Designing a nanobody against a bacterial Tim44-like domain-containing protein

The starting design is a nanobody of 112 residues, modelled against a strand-rich face of a bacterial Tim44-like domain-containing protein. Every structure and outcome here is computed, and none has been measured. Residues are numbered sequentially along each chain, not by an antibody scheme.

Target: MRRDLDAYRHLLGDQLAREYEQHFAEMRQKGQINKLESIAVRAIEIIAAGSDGREDFVTLLLTANLLDYTVDDKSGELISGSMTTPVKFAEEWTWARSVGTQNWRLEGIKEA

Starting nanobody: EVQLVESGGGLVQAGGSLRLSCVASGISDSNSILAWYRQPPGNERDWVATIINDMPIYADSVKGRFTVSRDNAKNTLYLQMNSLEPEDTATYYCWDLLNDIWGQGTLVTVSS

This is the structural model for those sequences.
């Protein structure tokens, strides 16, 4: 199963969505697309922060209500989830930068 | 020794607009992770928006009505609030998430 990157492009803009795509490129081999739509972000919270002397890290918990469903890549038929009933959604986003630099890059995403 | 000072709050009629400012003193990181929170009278602080690099993410309750921007030359984060509703009445705070630094807050009162 792979996730449709349009949700992240909508949420994060094109530049950050391309960085996210690089991290999830290997997920695209299953012939199914997971879609996230009607995203209502509830909170972004710091759950961890630190530095190892080479990089600064911060992990943010994003919580939202959204539509979460999976369709067949070719036919578009619904395989799982609901196109009409929102669910709670939570992901941990880890951002990093080199110590002494200013621009954050998305390092990883983990389902909560 | 970074300090954040909010300003621009006041009394405004429903449907009106207000622009809040958050001025950072000390050394500012132009790609810092900054947020706006608000605390309605008698309630807990609620997340409003977070900006990472130049990409804002909004709480659903304010999306389309509020806009976050920053002016790095002035070390200032802005919150443009349009189509204000009485439910937007709160003390508004800016927060530097990485340094765990809050401003003193600026009160916004929206009258019906």
């Amino acid at each position: 199963m792979r996730r449709d990157l349009d949700a992240y492009r909508h949420l994060l803009g094109d530049q950050l969505a391309r960085e996210y795509e690089q991290h999830f490129a290997e997920m695209r081999q299953k012939g199914q697309i997971n879609k996230l739509e009607s995203i209502a972000v509830r909170a972004i919270e710091i759950i961890a922060a630190g530095s190892d002397g080479r990089e600064d890290f911060v992990t943010l918990l994003l919580t939202a209500n959204l539509l979460d469903y999976t369709v067949d890549d070719k036919s578009g038929e619904l395989i799982s989830g609901s196109m009409t009933t929102p669910v709670k959604f939570a992901e941990e986003w880890t951002w990093a930068r080199s110590v002494g630099t200013q621009n954050w890059r998305l390092e990883g995403i983990k389902e909560a | 020794e970074v300090q954040l000072v909010e300003s621009g709050g006041g009394l405004v009629q429903a449907g009106g607009s207000l622009r809040l400012s958050c001025v950072a003193s000390g050394i500012s990181d132009s790609n810092s992770i900054l947020a706006w929170y608000r605390q309605p009278p008698g309630n807990e602080r609620d997340w409003v928006a977070t900006i990472i690099n130049d990409m804002p993410i909004y709480a659903d309750s304010v999306k389309g009505r509020f806009t976050v921007s920053r002016d790095n030359a002035k070390n200032t984060l802005y919150l443009q609030m349009n189509s204000l509703e009485p439910e937007d009445t709160a003390t508004y705070y800016c927060w530097d998430l990485l340094n765990d630094i809050w401003g003193q807050g600026t009160l916004v009162t929206v009258s019906s």

The binder's CDR1 lies by the target's R97 and its loop from Q102 to W104. CDR2 reaches the target's L12, I44, W95 and W104, while CDR3 rests on its I46, V58 and W104. The framework joins in, with the binder's W47 and D60 along the target strand from A40 to I44, and the binder's K63 hydrogen-bonded to the target's H10. Edits always refer to the binder, and each design is compared with the best design so far.

What happens with M55A/P56I/L97A, where M55 lies against the target's L12 and G13, P56 grazes its L11 and L97 rests on its I46? The design ranks higher, and all three edits carry forward. The binder's A55 now meets the target's L16, and I56 still only grazes L11. The binder's A97 and I33 reach the target's V58, and its L98 reaches the target's D56. Smaller side chains may let the surfaces settle closer, though no single edit can be credited.

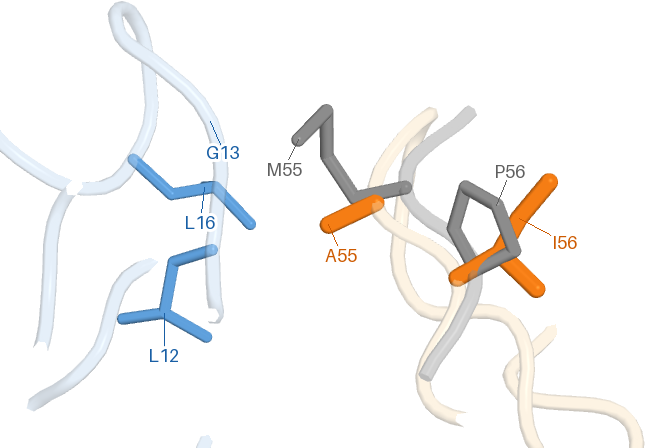
M55A/P56I near the target's L12, G13 and L16, with old side chains in gray, new ones in orange and target residues in blue. The close-ups each come from a single predicted structure, whose polar contacts are dashed; a bond that most other predictions lack is treated as absent in the text.

How does T50N fare, given that this CDR2 threonine only brushes the target's I44? It is a large predicted loss, leaving no reliable binding pose. So light a contact hardly explains that, but a polar amide may be poorly suited to a spot beside isoleucine.

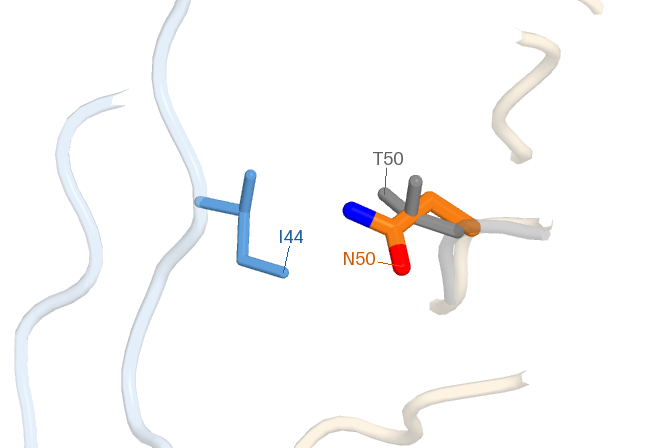
T50N laid onto the earlier design's pose, with the target's I44.

What about N53Y/A59P? N53 lies against the target's W104 and hydrogen-bonds to its backbone, while A59 skims its V41. The modelled interface deteriorates sharply. Y53 still touches W104 but lacks the hydrogen bond, and the binder's N31 loses its bonds to the target's N103 and W104. P59 skims the target's R42, and new contacts form at its I44 and E45. The bulky ring may dislodge the target loop from its partners, although the proline could contribute.

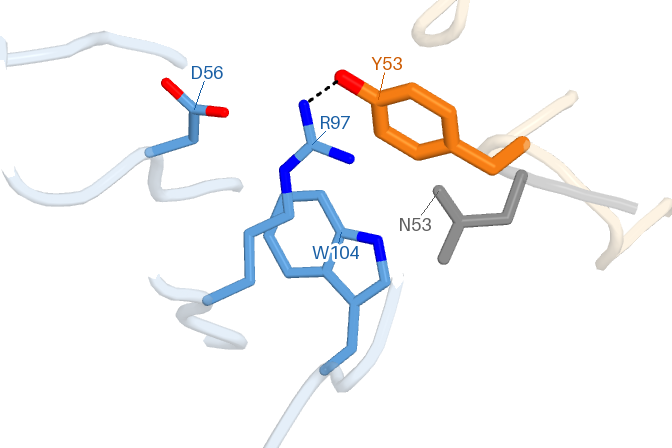
N53Y with the target's D56, R97 and W104, the old binder laid onto the new pose.

Where does S30T/L98N lead, when S30 hydrogen-bonds to the target's Q102 and L98 nestles against its G50, D56, V58 and W104? This design ranks far lower and has no dependable pose. Asparagine is close to leucine in size but polar, so lost hydrophobic packing is a plausible cause. The effect of the threonine cannot be separated out.

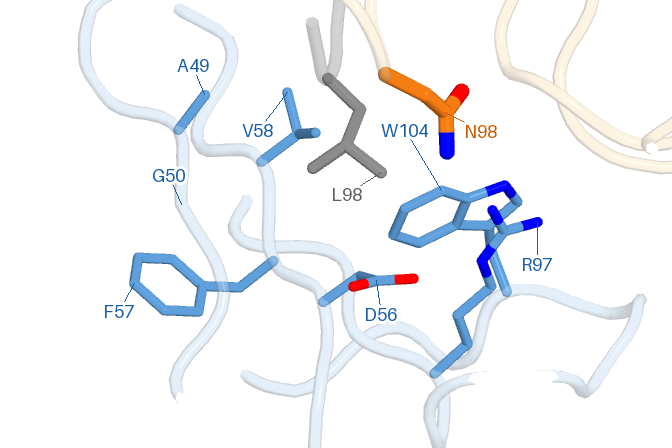
L98N among the target's G50, D56, V58 and W104.

What does N53Q do, keeping the amide that bonds to the backbone of the target's W104 but adding one methylene? It is predicted to be very harmful, and no convincing complex emerges. The likely lesson is that reach matters as much as chemistry, since a backbone partner has little freedom to move to meet a longer side chain.

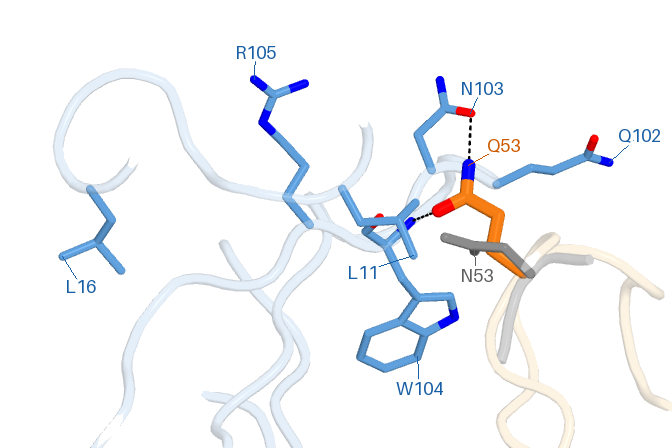
N53Q beside the target's Q102, N103 and W104.

How about S32G, which removes a CDR1 side chain that scarcely meets the target's W104? The edit is predicted to stabilize the complex and joins the best design so far. The backbone of the binder's S30 gains a hydrogen bond to the target's R97, although contacts with the target's N103, L16 and V41 backbone drop away. Glycine allows backbone angles that other residues resist, which may help CDR1 settle against the arginine.

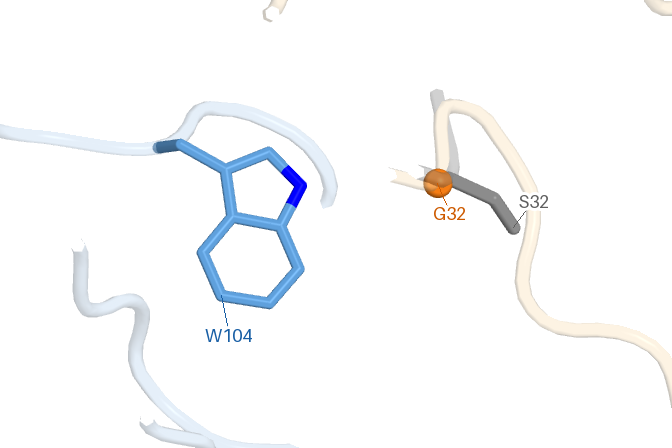
S32G next to the target's W104.

What follows from D29T, given that D29 forms a salt bridge with the target's R97 but also sits near the like charge of its D56? The design ranks lower. T29 holds no lasting contact, and the binder's S30 loses its bond to R97, though N31 gains one. The salt bridge seems to be worth more than relief from the nearby repulsion.

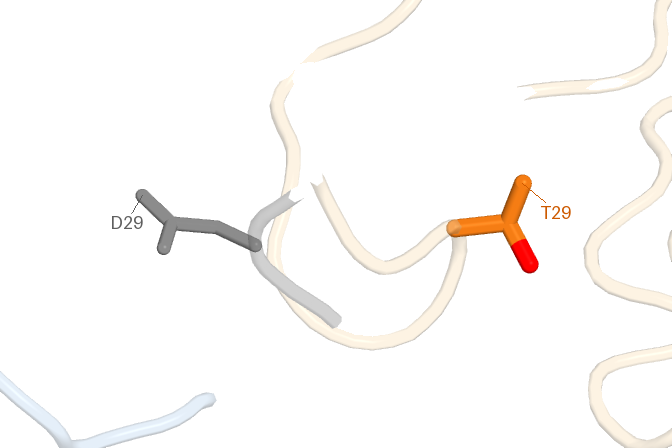
D29T, with the old binder laid onto the new pose and no target residue close enough to draw.

What comes of I33H, at a side chain that sits against the target's V58, W95 and W104? The predicted loss is large, with no trustworthy pose. A valine and two tryptophans make a greasy site, where histidine's ring nitrogens would probably be buried without partners.

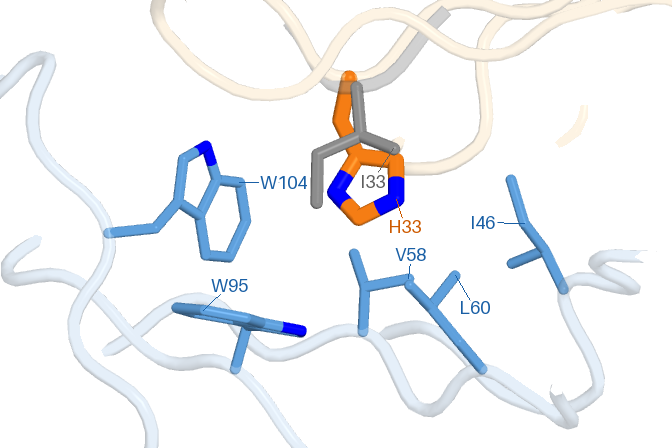
I33H among the target's V58, W95 and W104.

How does CDR2 respond to I52V/N53S/A55T? I52 leans on the target's W95, N53 bonds to the backbone of its W104, and A55 touches its L12. The design ranks much lower and cannot be placed with confidence. Valine may fall short of the tryptophan and serine short of the backbone, but the three edits are not tested separately.

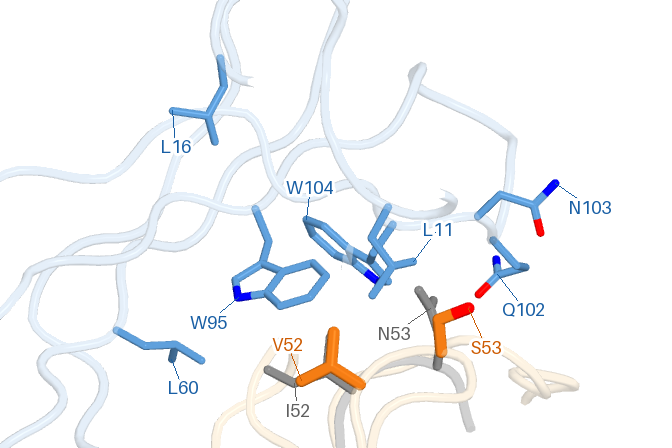
I52V/N53S near the target's W95, N103 and W104.

And G32E/I33M/T50Y? G32 skims the target's R97 and W104, I33 fills the site by its V58, W95 and W104, and T50 brushes its I44. Together the edits are predicted to destabilize the complex severely, and no clear pose remains. Each brings a longer or bulkier side chain, so crowding is a reasonable guess. Whatever attraction the glutamate has for R97 does not rescue the set.

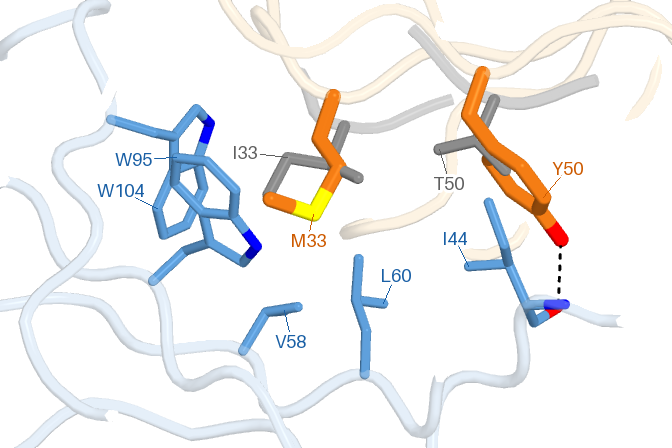
I33M/T50Y with the target's I44, V58, W95 and W104.

What if D29W puts an aromatic ring in place of the salt bridge to the target's R97? The modelled interface deteriorates badly. Tryptophan can stack on arginine, but W29 finds no steady partner, and the binder's N31 loses its bond to the backbone of the target's Q102. As with threonine, the missing charge is a likely cause, and bulk may add to the cost.

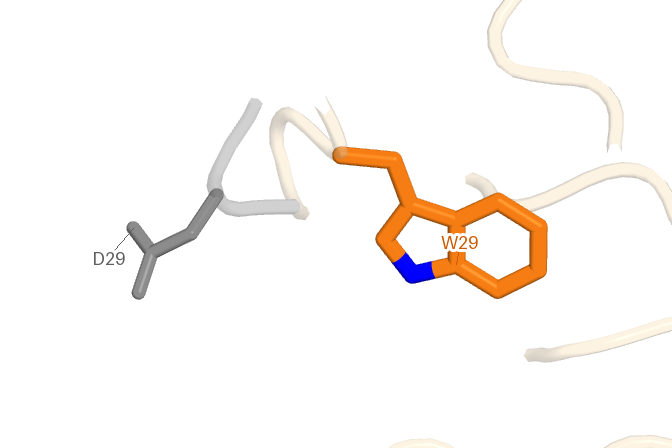
D29W, with the old binder laid onto the new pose and no target residue near enough to show.

What is the effect of S30Y/I56G/A97G, where S30 bonds to the target's R97 and Q102, I56 grazes its L11 and A97 touches its V58? The combination is predicted to be strongly harmful. Y30 keeps no stable contact, G56 still grazes L11, and G97 only skims the target's I46 and A49. The binder's D29 also loses its salt bridge, and N31 its bond to the target's W104. A displaced CDR1 may be much of the trouble, though the glycines could matter too.

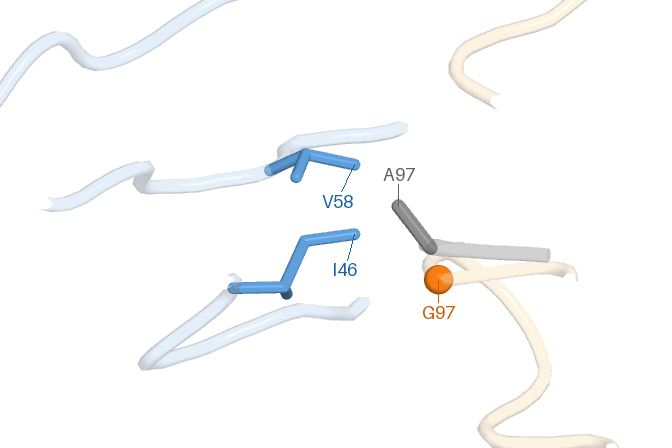
A97G beside the target's I46 and V58.

How does S30W/L98T turn out, replacing the serine bonded to the target's R97 and Q102 and the leucine lying on its G50, D56 and V58? It ranks far lower, without a credible pose. Tryptophan may be too large for the serine's place, and threonine too short and polar for the leucine's. Either could be responsible.

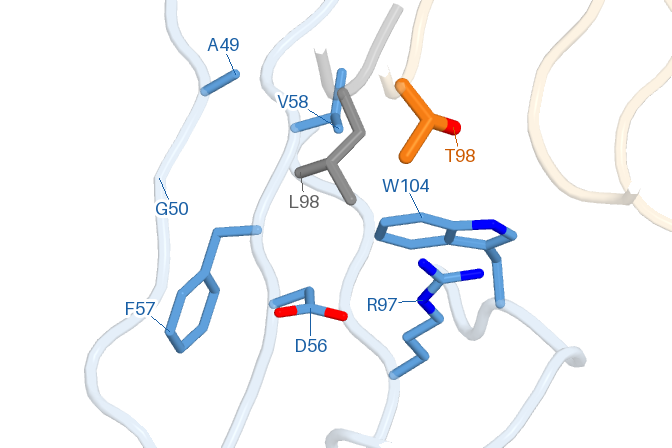
L98T with the target's G50, D56, V58 and W104.

What about A59V, at an alanine that hardly touches the target's V41? The edit is predicted to be harmless, ranking about the same, and the best design so far keeps its alanine. V59 only skims the target's V41 and R42, while the binder's D60 regains its backbone bond to V41. There appears to be room here, with little reward for filling it.

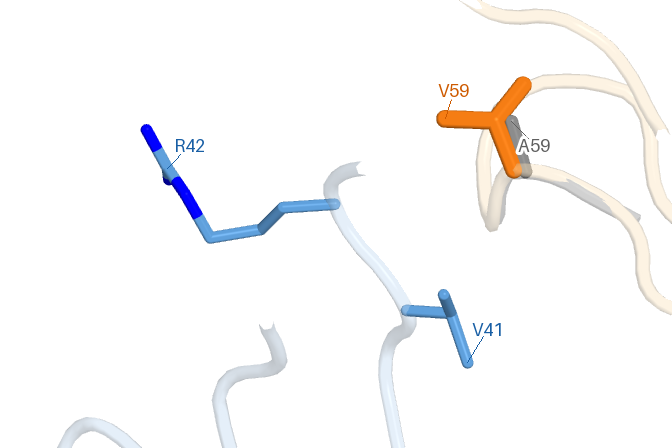
A59V near the target's V41 and R42.

What happens when T50F/A59I enlarges two residues that lightly touch the target's I44 and V41, respectively? The result is a heavy predicted loss, with no well-defined pose. Since position 59 accepts valine, suspicion falls more on the phenylalanine, though isoleucine is not tested alone. The asparagine, tyrosine and phenylalanine designs together suggest that position 50 has a tighter fit than its light contact implies.

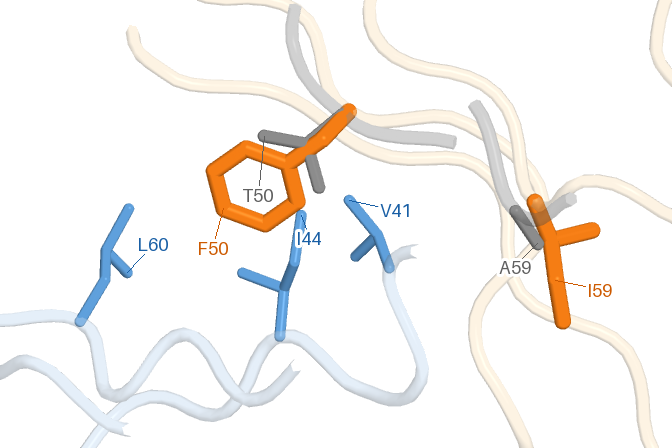
T50F/A59I with the target's V41, I44 and L60.

How does W95Y/D100Q fare, changing two CDR3 residues that both rest on the target's I46? The modelled interface improves, and both edits are kept. Y95 stays on I46, Q100 moves to the target's A49, and the binder's A97 now reaches I46 as well. The binder's D60 also recovers its backbone bond to the target's V41. A smaller ring and an uncharged side chain may suit this nonpolar patch, though their shares are unknown.

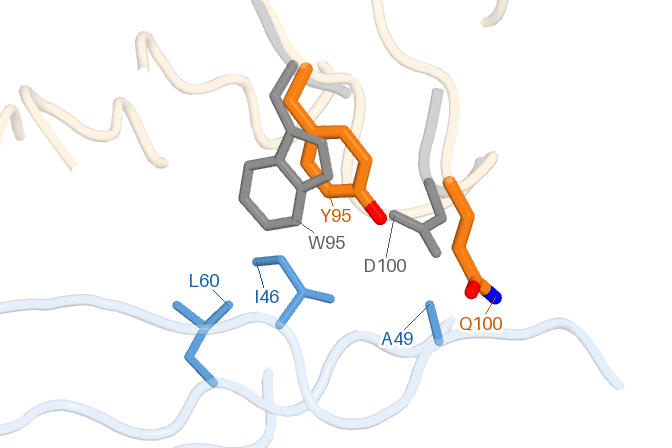
W95Y/D100Q by the target's I46, A49 and L60.

What does L98I do, swapping the leucine on the target's G50, D56 and V58 for its isomer? It is predicted to destabilize the complex greatly, and no reliable pose is found. Size and hydrophobicity barely change, so shape is the probable cause. Isoleucine branches nearer the backbone, which may spoil the fit or bend CDR3.

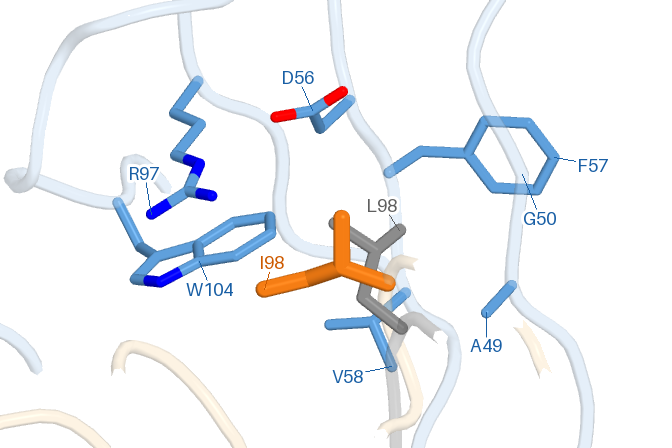
L98I among the target's G50, D56, V58 and W104.

And N31L/L98V, where N31 hydrogen-bonds to the backbone of the target's Q102 and L98 covers its G50, D56 and V58? The design ranks much lower. L31 merely brushes Q102, and V98 touches the target's W104 instead of the leucine's partners. The binder's S30, A55 and A97 lose contacts too. Leucine cannot replace an amide's hydrogen bond, and valine branches early as isoleucine does, so both edits may hurt.

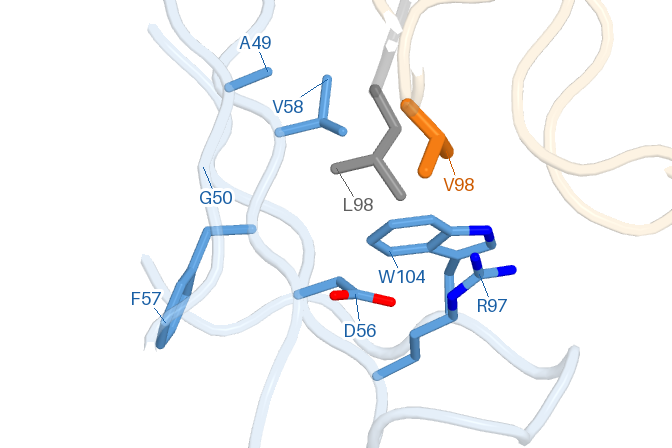
L98V with the target's G50, D56, V58 and W104.

The best design overall carries S32G/M55A/P56I/W95Y/L97A/D100Q. It ranks far higher than the start, and its interface is predicted with confidence.

Final nanobody: EVQLVESGGGLVQAGGSLRLSCVASGISDSNGILAWYRQPPGNERDWVATIINDAIIYADSVKGRFTVSRDNAKNTLYLQMNSLEPEDTATYYCYDALNQIWGQGTLVTVSS

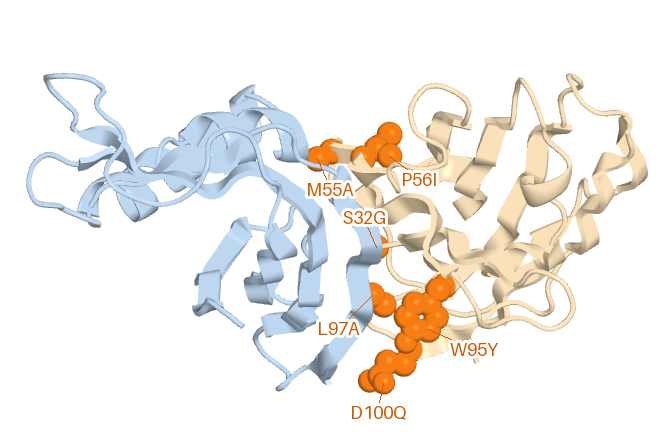
The final complex, with the target in pale blue, the binder in pale orange and side chains that differ from the start as orange spheres.

The predictions favor a binder with closely fitted hydrophobic side chains on the target's strands. That means isoleucine at binder position 33 against the target's V58, W95 and W104, and leucine at 98 against its G50, D56 and V58. The binder's I52 adds packing on the target's W95. Its Y37, W47, I57 and D60 line the target strand from A40 to I44, although their importance is untested.

Around the target's R97 and its loop from Q102 to W104, the predictions favor short polar side chains on the binder: aspartate at 29 for the salt bridge, serine at 30, and asparagine at 31 and 53, with glycine at 32. Near the target's I46 and A49, the favored binder set is the uncharged Y95, A97 and Q100. Small residues serve at binder positions 50 and 55, and position 59 takes alanine or valine.

The predictions argue against removing the binder's charge at 29, putting histidine at 33, lengthening 53, or using polar or early-branching residues at 98. Designs with large aromatics at 29, 30, 50 or 53 also rank far lower, though most of them carry other edits as well.